# Substitutions in a nanobody against a STAS domain protein

A glutamate on one helix of the target, a STAS domain-containing protein from Bacillaceae, stands out in the binding site: the starting nanobody surrounds it with aromatic, aliphatic and charged side chains. All structures and outcomes here are computed predictions, untested by experiment.

Target sequence: MYKFKIDDKEKVLHITAEGFFKNNESTEFMETLYETFGSIQATEYDLIVDLIHLNVIKQNLVYRIADAFELYDELGFRNIVIVNPISILAKVQLFNIARSVHFSGTFVDSLEEWRTH

Starting nanobody: EVQLVESGGGLVQPGGSLTLSCAASGFSISTYSLAWYRQAPGKKRELVAFIWISGKTFYMDSVKGRFTISRDNAKNSVYLQMNSLRAEDTAVYYCAAKSHSSPRRSWGQGTLVTVSS

Predicted structure:
């Protein structure tokens, strides 16, 4: 499952994704992503992507994550922070995806490690 | 040598149309994501439209429905069709390309679009 939350006061976009991504969920996620990013001036926002409870990603969906990371970089957010999954396998998958598209966002193991204010 | 060359900019009245072209040389665009950015005087460069290798597209809300990005891999070119132009569309427009194998974007020199009543 996934959730999008825009905090206009703090200028933070929060994305949370949990569990196993199914094919239909990945399509809905990308559509919501496009709509959300089209509605804000990203250069004024921080992006926080909380993946702490994300499970192993099916190989046929890896390209969806790669597409999302690439778009995050292109939009010009002030800061991009990814919270690593607890799952070691998912964490390694995300690291490999990020390297494959030269993603510039910062990975942390918890939100407490990153100051959002 | 990798090069991107934009053309098609000019002076146009509000409500008018222009087509921007970007010709690539020194590489094949077939394995690249492509984008148009713009920079208005005194502003940061912003993404306008993005087209993935797959042909999927993304548009900022301010141009959605008025602008269309397209790619022609056989002609090694990317295009931006701009309709219903407004004064706020006045900017230098840049073509950009990125592959998954390179950390750097390739940029064109830009082409000026002026929308003046």

Numbering is sequential along each chain, without an antibody scheme. The glutamate is target Glu74, met by binder Tyr37, Leu47, Phe50 and Arg105. Every substitution is in the binder and is made on the best design so far.

## Ser33 to Thr

Ser33 in CDR1 hydrogen-bonds to target Glu70. With Thr here, predicted binding comes out weaker than for the starting design. No reliable pose emerges; the added methyl may crowd the interface.

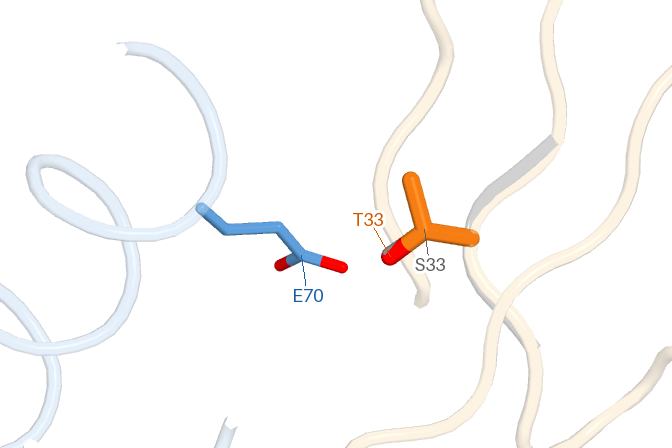
Ser33 to Thr overlaid on the earlier pose beside target Glu70, with the old side chain gray, the new one orange and target residues blue. Here and below, any dashes link polar atoms that lie close in one sampled model; the description keeps to bonds found in a majority of the models.

## Ser33 to Tyr, Trp52 to Met, Phe58 to Val, Lys98 to Val

Ser33 bonds to target Glu70, and Lys98 in CDR3 to the backbone of target Val101. In CDR2, Trp52 and Phe58 cover a patch around target Tyr34 and Leu71. Under these substitutions, the interface is expected to weaken. The pose is uncertain, and no single change can be blamed.

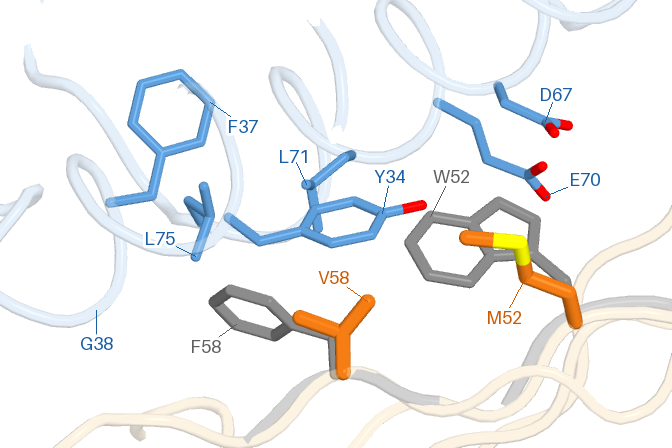
Phe58 to Val and Trp52 to Met, overlaid near target Tyr34, Phe37 and Leu71.

## Thr31 to Asp, His100 to Asn

Thr31 in CDR1 has no steady contact, while His100 in CDR3 rests on target Val101 and bonds through its backbone to target His102. The prediction against the starting design is worse. The binder finds no clear placement, possibly because it misses the histidine ring.

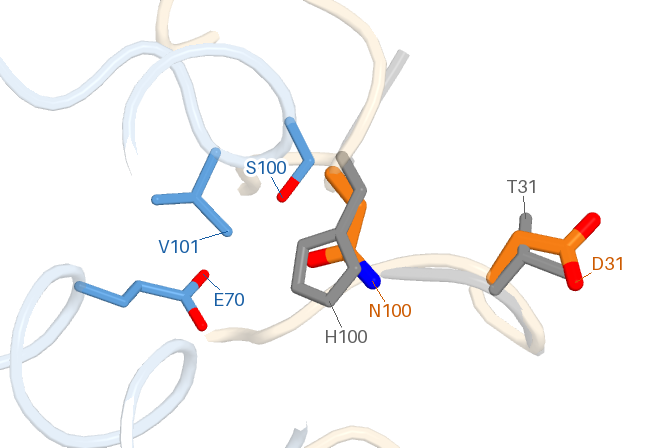
His100 to Asn and Thr31 to Asp, overlaid with target Glu70, Ser100 and Val101.

## Trp52 to His, His100 to Leu

Trp52 lies against target Tyr34, Asp67 and Leu71, and His100 against target Val101. With both replaced, modelled binding comes out weaker. There is no dependable pose to show which change matters.

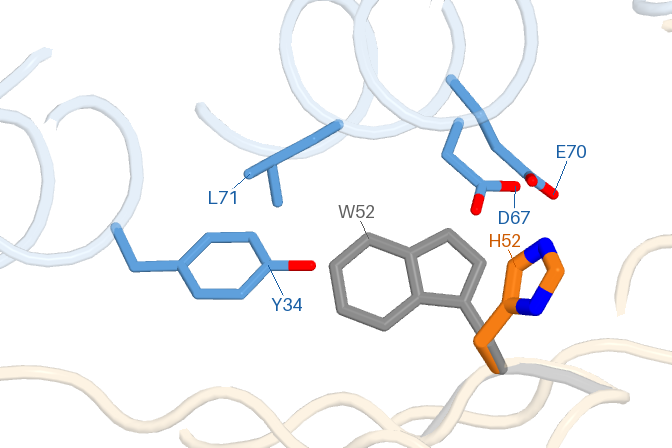
Trp52 to His, overlaid near target Tyr34, Asp67 and Leu71.

## Trp52 to Tyr

This mutant changes only the ring facing target Tyr34, Asp67 and Leu71. Under this substitution, the interface is predicted to weaken. Its contacts are unresolved, but a hydroxyl may sit poorly on this partly nonpolar surface.

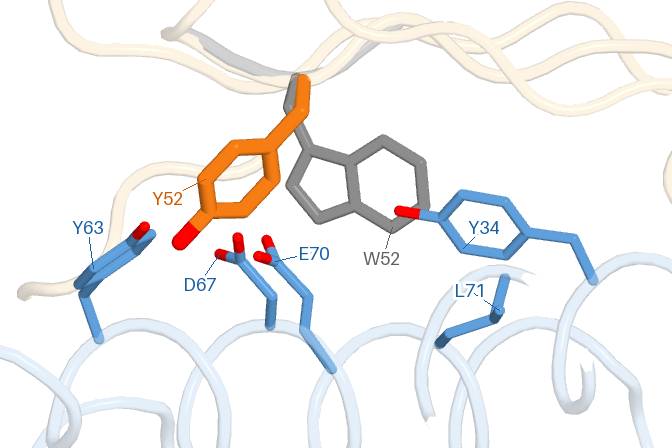
Trp52 to Tyr, overlaid near target Tyr34, Asp67 and Leu71.

## Thr31 to Asp, Trp52 to Tyr, Lys56 to Ile, Arg104 to Glu

Trp52 contacts target Tyr34, which Lys56 in CDR2 only grazes; Thr31 and CDR3's Arg104 have no steady partners. The computed result is worse than the starting design. No pose is convincing, and Tyr52, unfavorable alone, probably contributes.

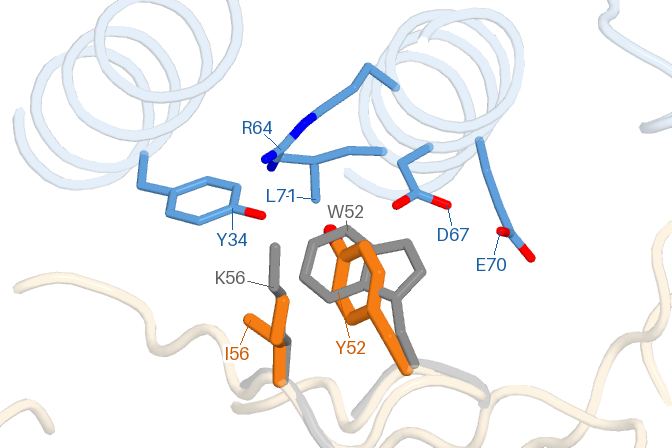
Trp52 to Tyr and Lys56 to Ile, overlaid near target Tyr34, Arg64 and Asp67.

## Trp52 to Phe

A phenyl ring replaces the indole on target Tyr34, Asp67 and Leu71. With Phe52, predicted binding comes out far stronger, making this the best design so far.

Phe52 meets target Asp67, Glu70 and Leu71. Framework Met60 and Asp61 gain contacts with target Leu75 and Ser39 respectively, while some others lapse, including the bond from binder Ser33 to target Glu70. Given the tyrosine result, a smaller side chain without a polar tip seems to let the surfaces settle together.

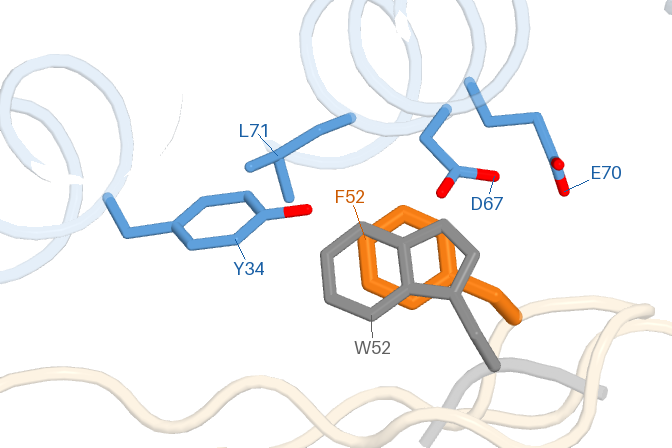
Trp52 to Phe with target Tyr34, Asp67, Glu70 and Leu71.

## Phe52 to Met, Lys98 to Arg, His100 to Arg, Pro103 to Arg

Phe52 sits on target Asp67, Glu70 and Leu71. Lys98 now pairs with target Asp73, and His100 and Pro103 contact target His102. Under these substitutions, the interface is expected to strengthen, and all four are carried forward.

Met52 reaches target Tyr34, Asp67 and Glu70, and Arg98 forms a salt bridge with target Glu74. Arg103 lies on target His102 and Ser104, while Arg100 makes only glancing contact. Methionine's flexibility or the new ion pair may help, but neither is tested alone.

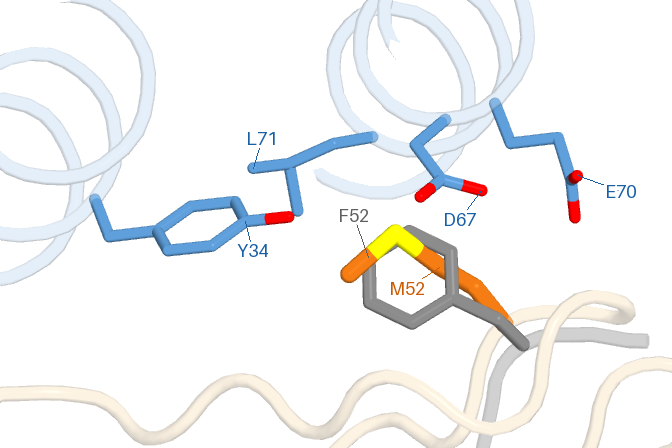
Phe52 to Met with target Tyr34, Asp67, Glu70 and Leu71.

## Ile53 to Asn, Lys56 to Phe, Phe58 to Leu, Arg103 to Ser

Ile53, Lys56 and Arg103 touch target Glu70, Tyr34 and His102 respectively. Phe58 spans target Tyr34, Phe37, Gly38, Leu71 and Leu75. Against the best design so far, the prediction is far worse. The pose is unresolved; losing Phe58's broad ring is one plausible cause.

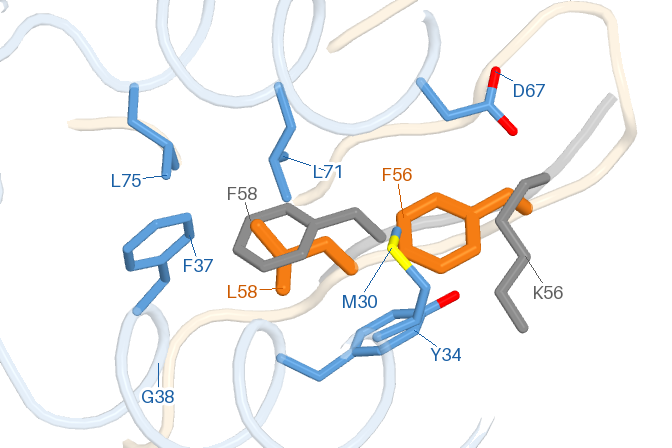
Phe58 to Leu and Lys56 to Phe with target Tyr34, Phe37, Leu71 and Leu75.

## Ser33 to Thr, alongside Met52

Ser33 now only brushes target Glu70. With Thr here, modelled binding comes out far weaker. Thr33 grazes target Glu70 and Glu74, while binder Leu47 leaves Glu74, and Glu70 loses its packing with binder Phe50 and its bond to Ile53's backbone. The branched side chain probably pushes these neighbors away from the helix.

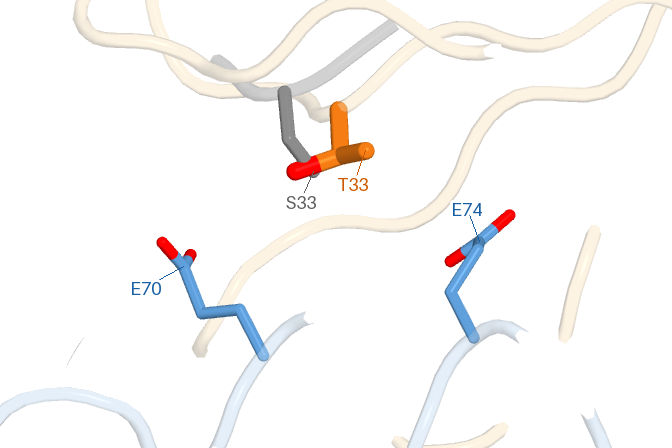
Ser33 to Thr with target Glu70 and Glu74.

## Phe50 to Ser, Phe58 to His, Arg100 to Thr, Ser102 to Met

Phe50 in CDR2 covers target Glu70, Leu71 and Glu74, and Phe58 the adjoining nonpolar patch. Arg100 and Ser102 skim target His102. Under these substitutions, the interface is predicted to become much weaker. No trustworthy pose remains, perhaps because two nonpolar rings give way to polar groups.

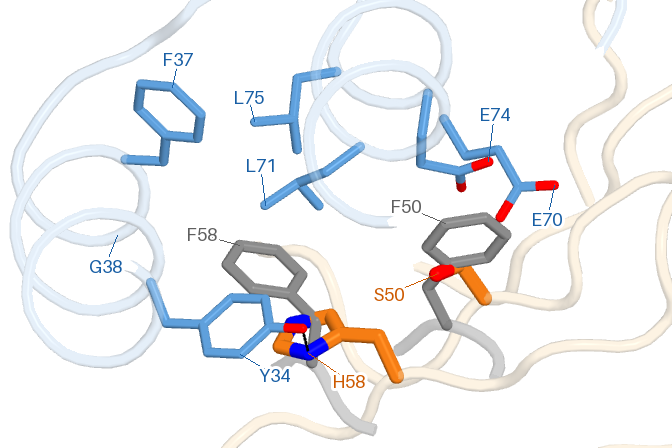
Phe58 to His and Phe50 to Ser with target Tyr34, Leu71 and Glu74.

## Ile53 to Thr

Ile53 in CDR2 rests on target Glu70 and bonds to it through the backbone. The computed result is about equal to the best design so far, and the substitution is not kept. Thr53 preserves both contacts and adds a side-chain hydrogen bond, but binder Met52 loses contact with that glutamate, possibly cancelling the gain.

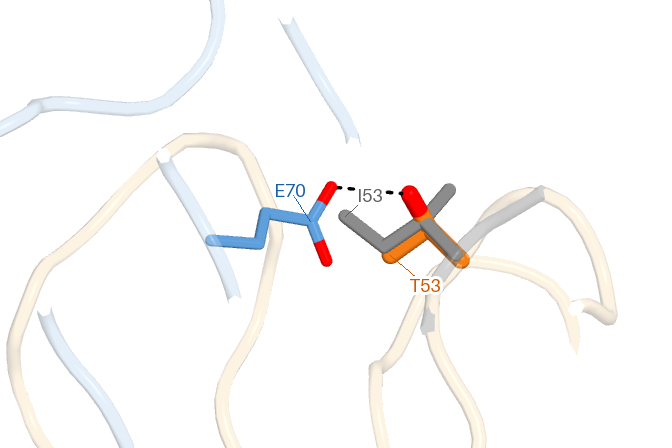
Ile53 to Thr with target Glu70.

## Phe50 to Met, Ser54 to Asn, Ser102 to Ala, Arg103 to Glu

Phe50 lies on the target's Glu70–Glu74 stretch, and Ser54 in CDR2 hydrogen-bonds to target Asp67. Ser102 brushes target His102, which Arg103 rests against. With these substitutions, predicted binding comes out far weaker. The placement is uncertain; ring loss and added negative charge near an acidic site are both candidate causes.

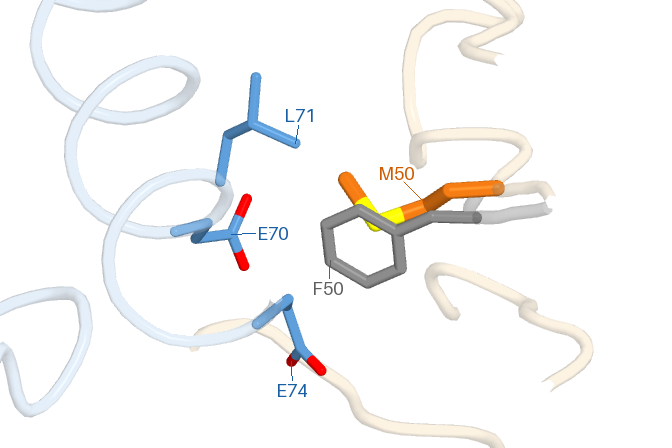
Phe50 to Met with target Glu70, Leu71 and Glu74.

## Ser33 to Thr, Ile53 to Thr

Both original residues meet target Glu70, Ser33 only lightly. Under this pair, the interface is expected to become much weaker. Thr33 presses on target Glu74, which loses binder Tyr37 and Leu47, and Thr53 has no steady contact. A new salt bridge from binder Arg100 to target Glu70 apparently cannot compensate. The single mutants point to Thr33 as the cause.

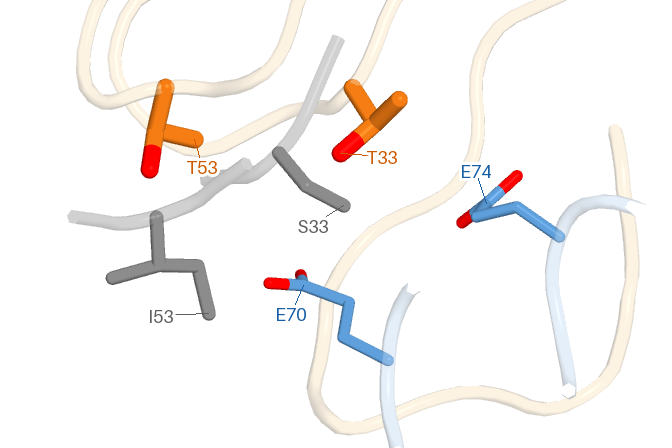
Ser33 to Thr and Ile53 to Thr with target Glu70 and Glu74.

## Ile53 to Thr, Arg104 to Pro

Ile53 contacts target Glu70, whereas Arg104 has no lasting partner on the target. The prediction is far worse than the best design so far, with no settled pose. Since Thr53 alone is neutral, proline is the likely cause, perhaps by distorting the CDR3 backbone.

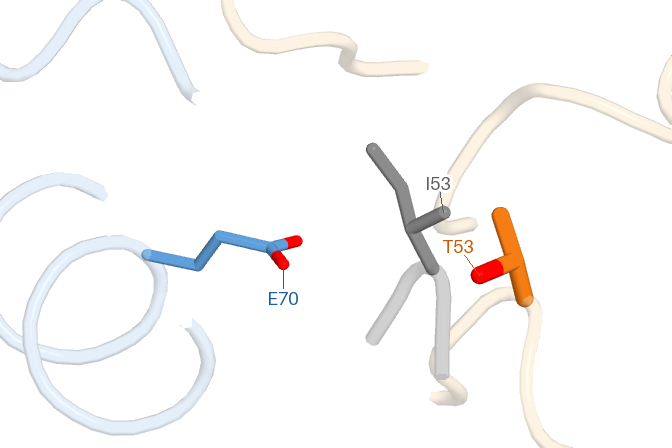
Ile53 to Thr, overlaid on the earlier pose beside target Glu70.

## Ile53 to Thr, Lys56 to Gly

Ile53 sits on target Glu70, and Lys56 on target Tyr34. With this pair, modelled binding comes out stronger, and both substitutions are kept.

Thr53 again adds a hydrogen bond to target Glu70, while Gly56 makes no steady contact. Comparison with Thr53 alone suggests that glycine supplies the gain in this setting. The contacts do not explain why, though glycine may relax the CDR2 turn.

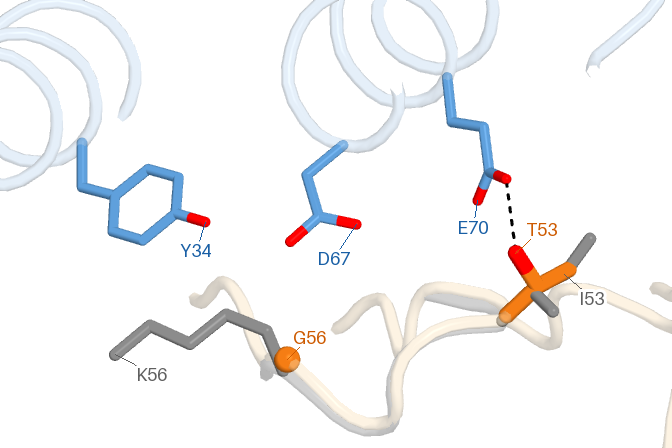
Ile53 to Thr and Lys56 to Gly with target Tyr34, Asp67 and Glu70.

## Ser102 to Arg

Binder Ser102 in CDR3 just reaches target His102. Under this substitution, the interface is predicted to become neither stronger nor weaker, so serine stays. Arg102 lies more fully against the histidine, but this contact seems to add little.

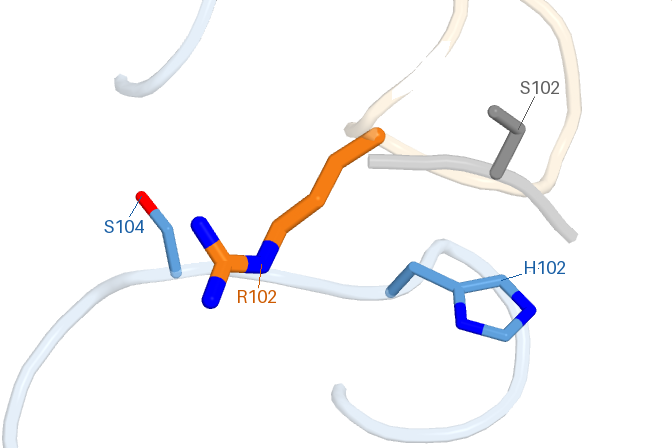
Ser102 to Arg with target His102 and Ser104.

## What this target wants from a binder

The best design overall carries Met52, Thr53, Gly56, Arg98, Arg100 and Arg103. It is predicted to bind far better than the start, with a confidently modelled interface.

Final nanobody: EVQLVESGGGLVQPGGSLTLSCAASGFSISTYSLAWYRQAPGKKRELVAFIMTSGGTFYMDSVKGRFTISRDNAKNSVYLQMNSLRAEDTAVYYCAARSRSSRRRSWGQGTLVTVSS

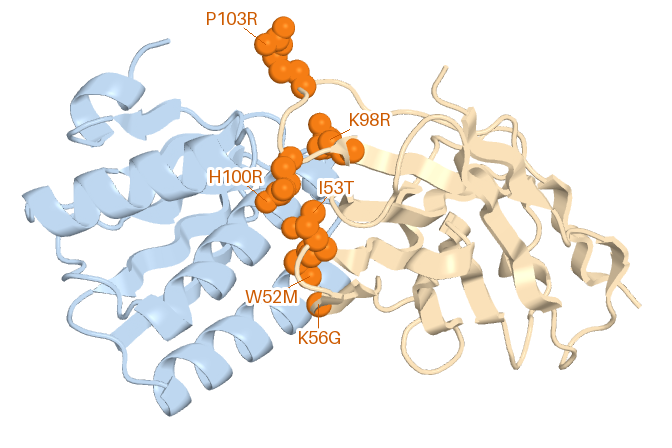
The final complex, with the target pale blue, the binder pale orange and side chains that differ from the start as orange spheres.

The predictions favor polar partners along the target's acidic helix. Binder Tyr37 hydrogen-bonds to target Glu74, and Arg98 and Arg105 form salt bridges with it. Binder Thr53 and Ser54 offer hydroxyls to target Glu70 and Asp67.

They also favor nonpolar cover around target Tyr34 and Leu71: phenylalanines at binder positions 50 and 58, and Phe or Met at 52. At the edges, binder Asp61 bonds backbone to backbone with target Gly38, and binder Arg103 rests on target His102. Glycine is favored at binder position 56 alongside Thr53.

In the binder, the predictions argue against Thr33, Tyr52 and probably Pro104. Replacing Phe50 or Phe58 also looks risky, although those substitutions appear only in combination with others.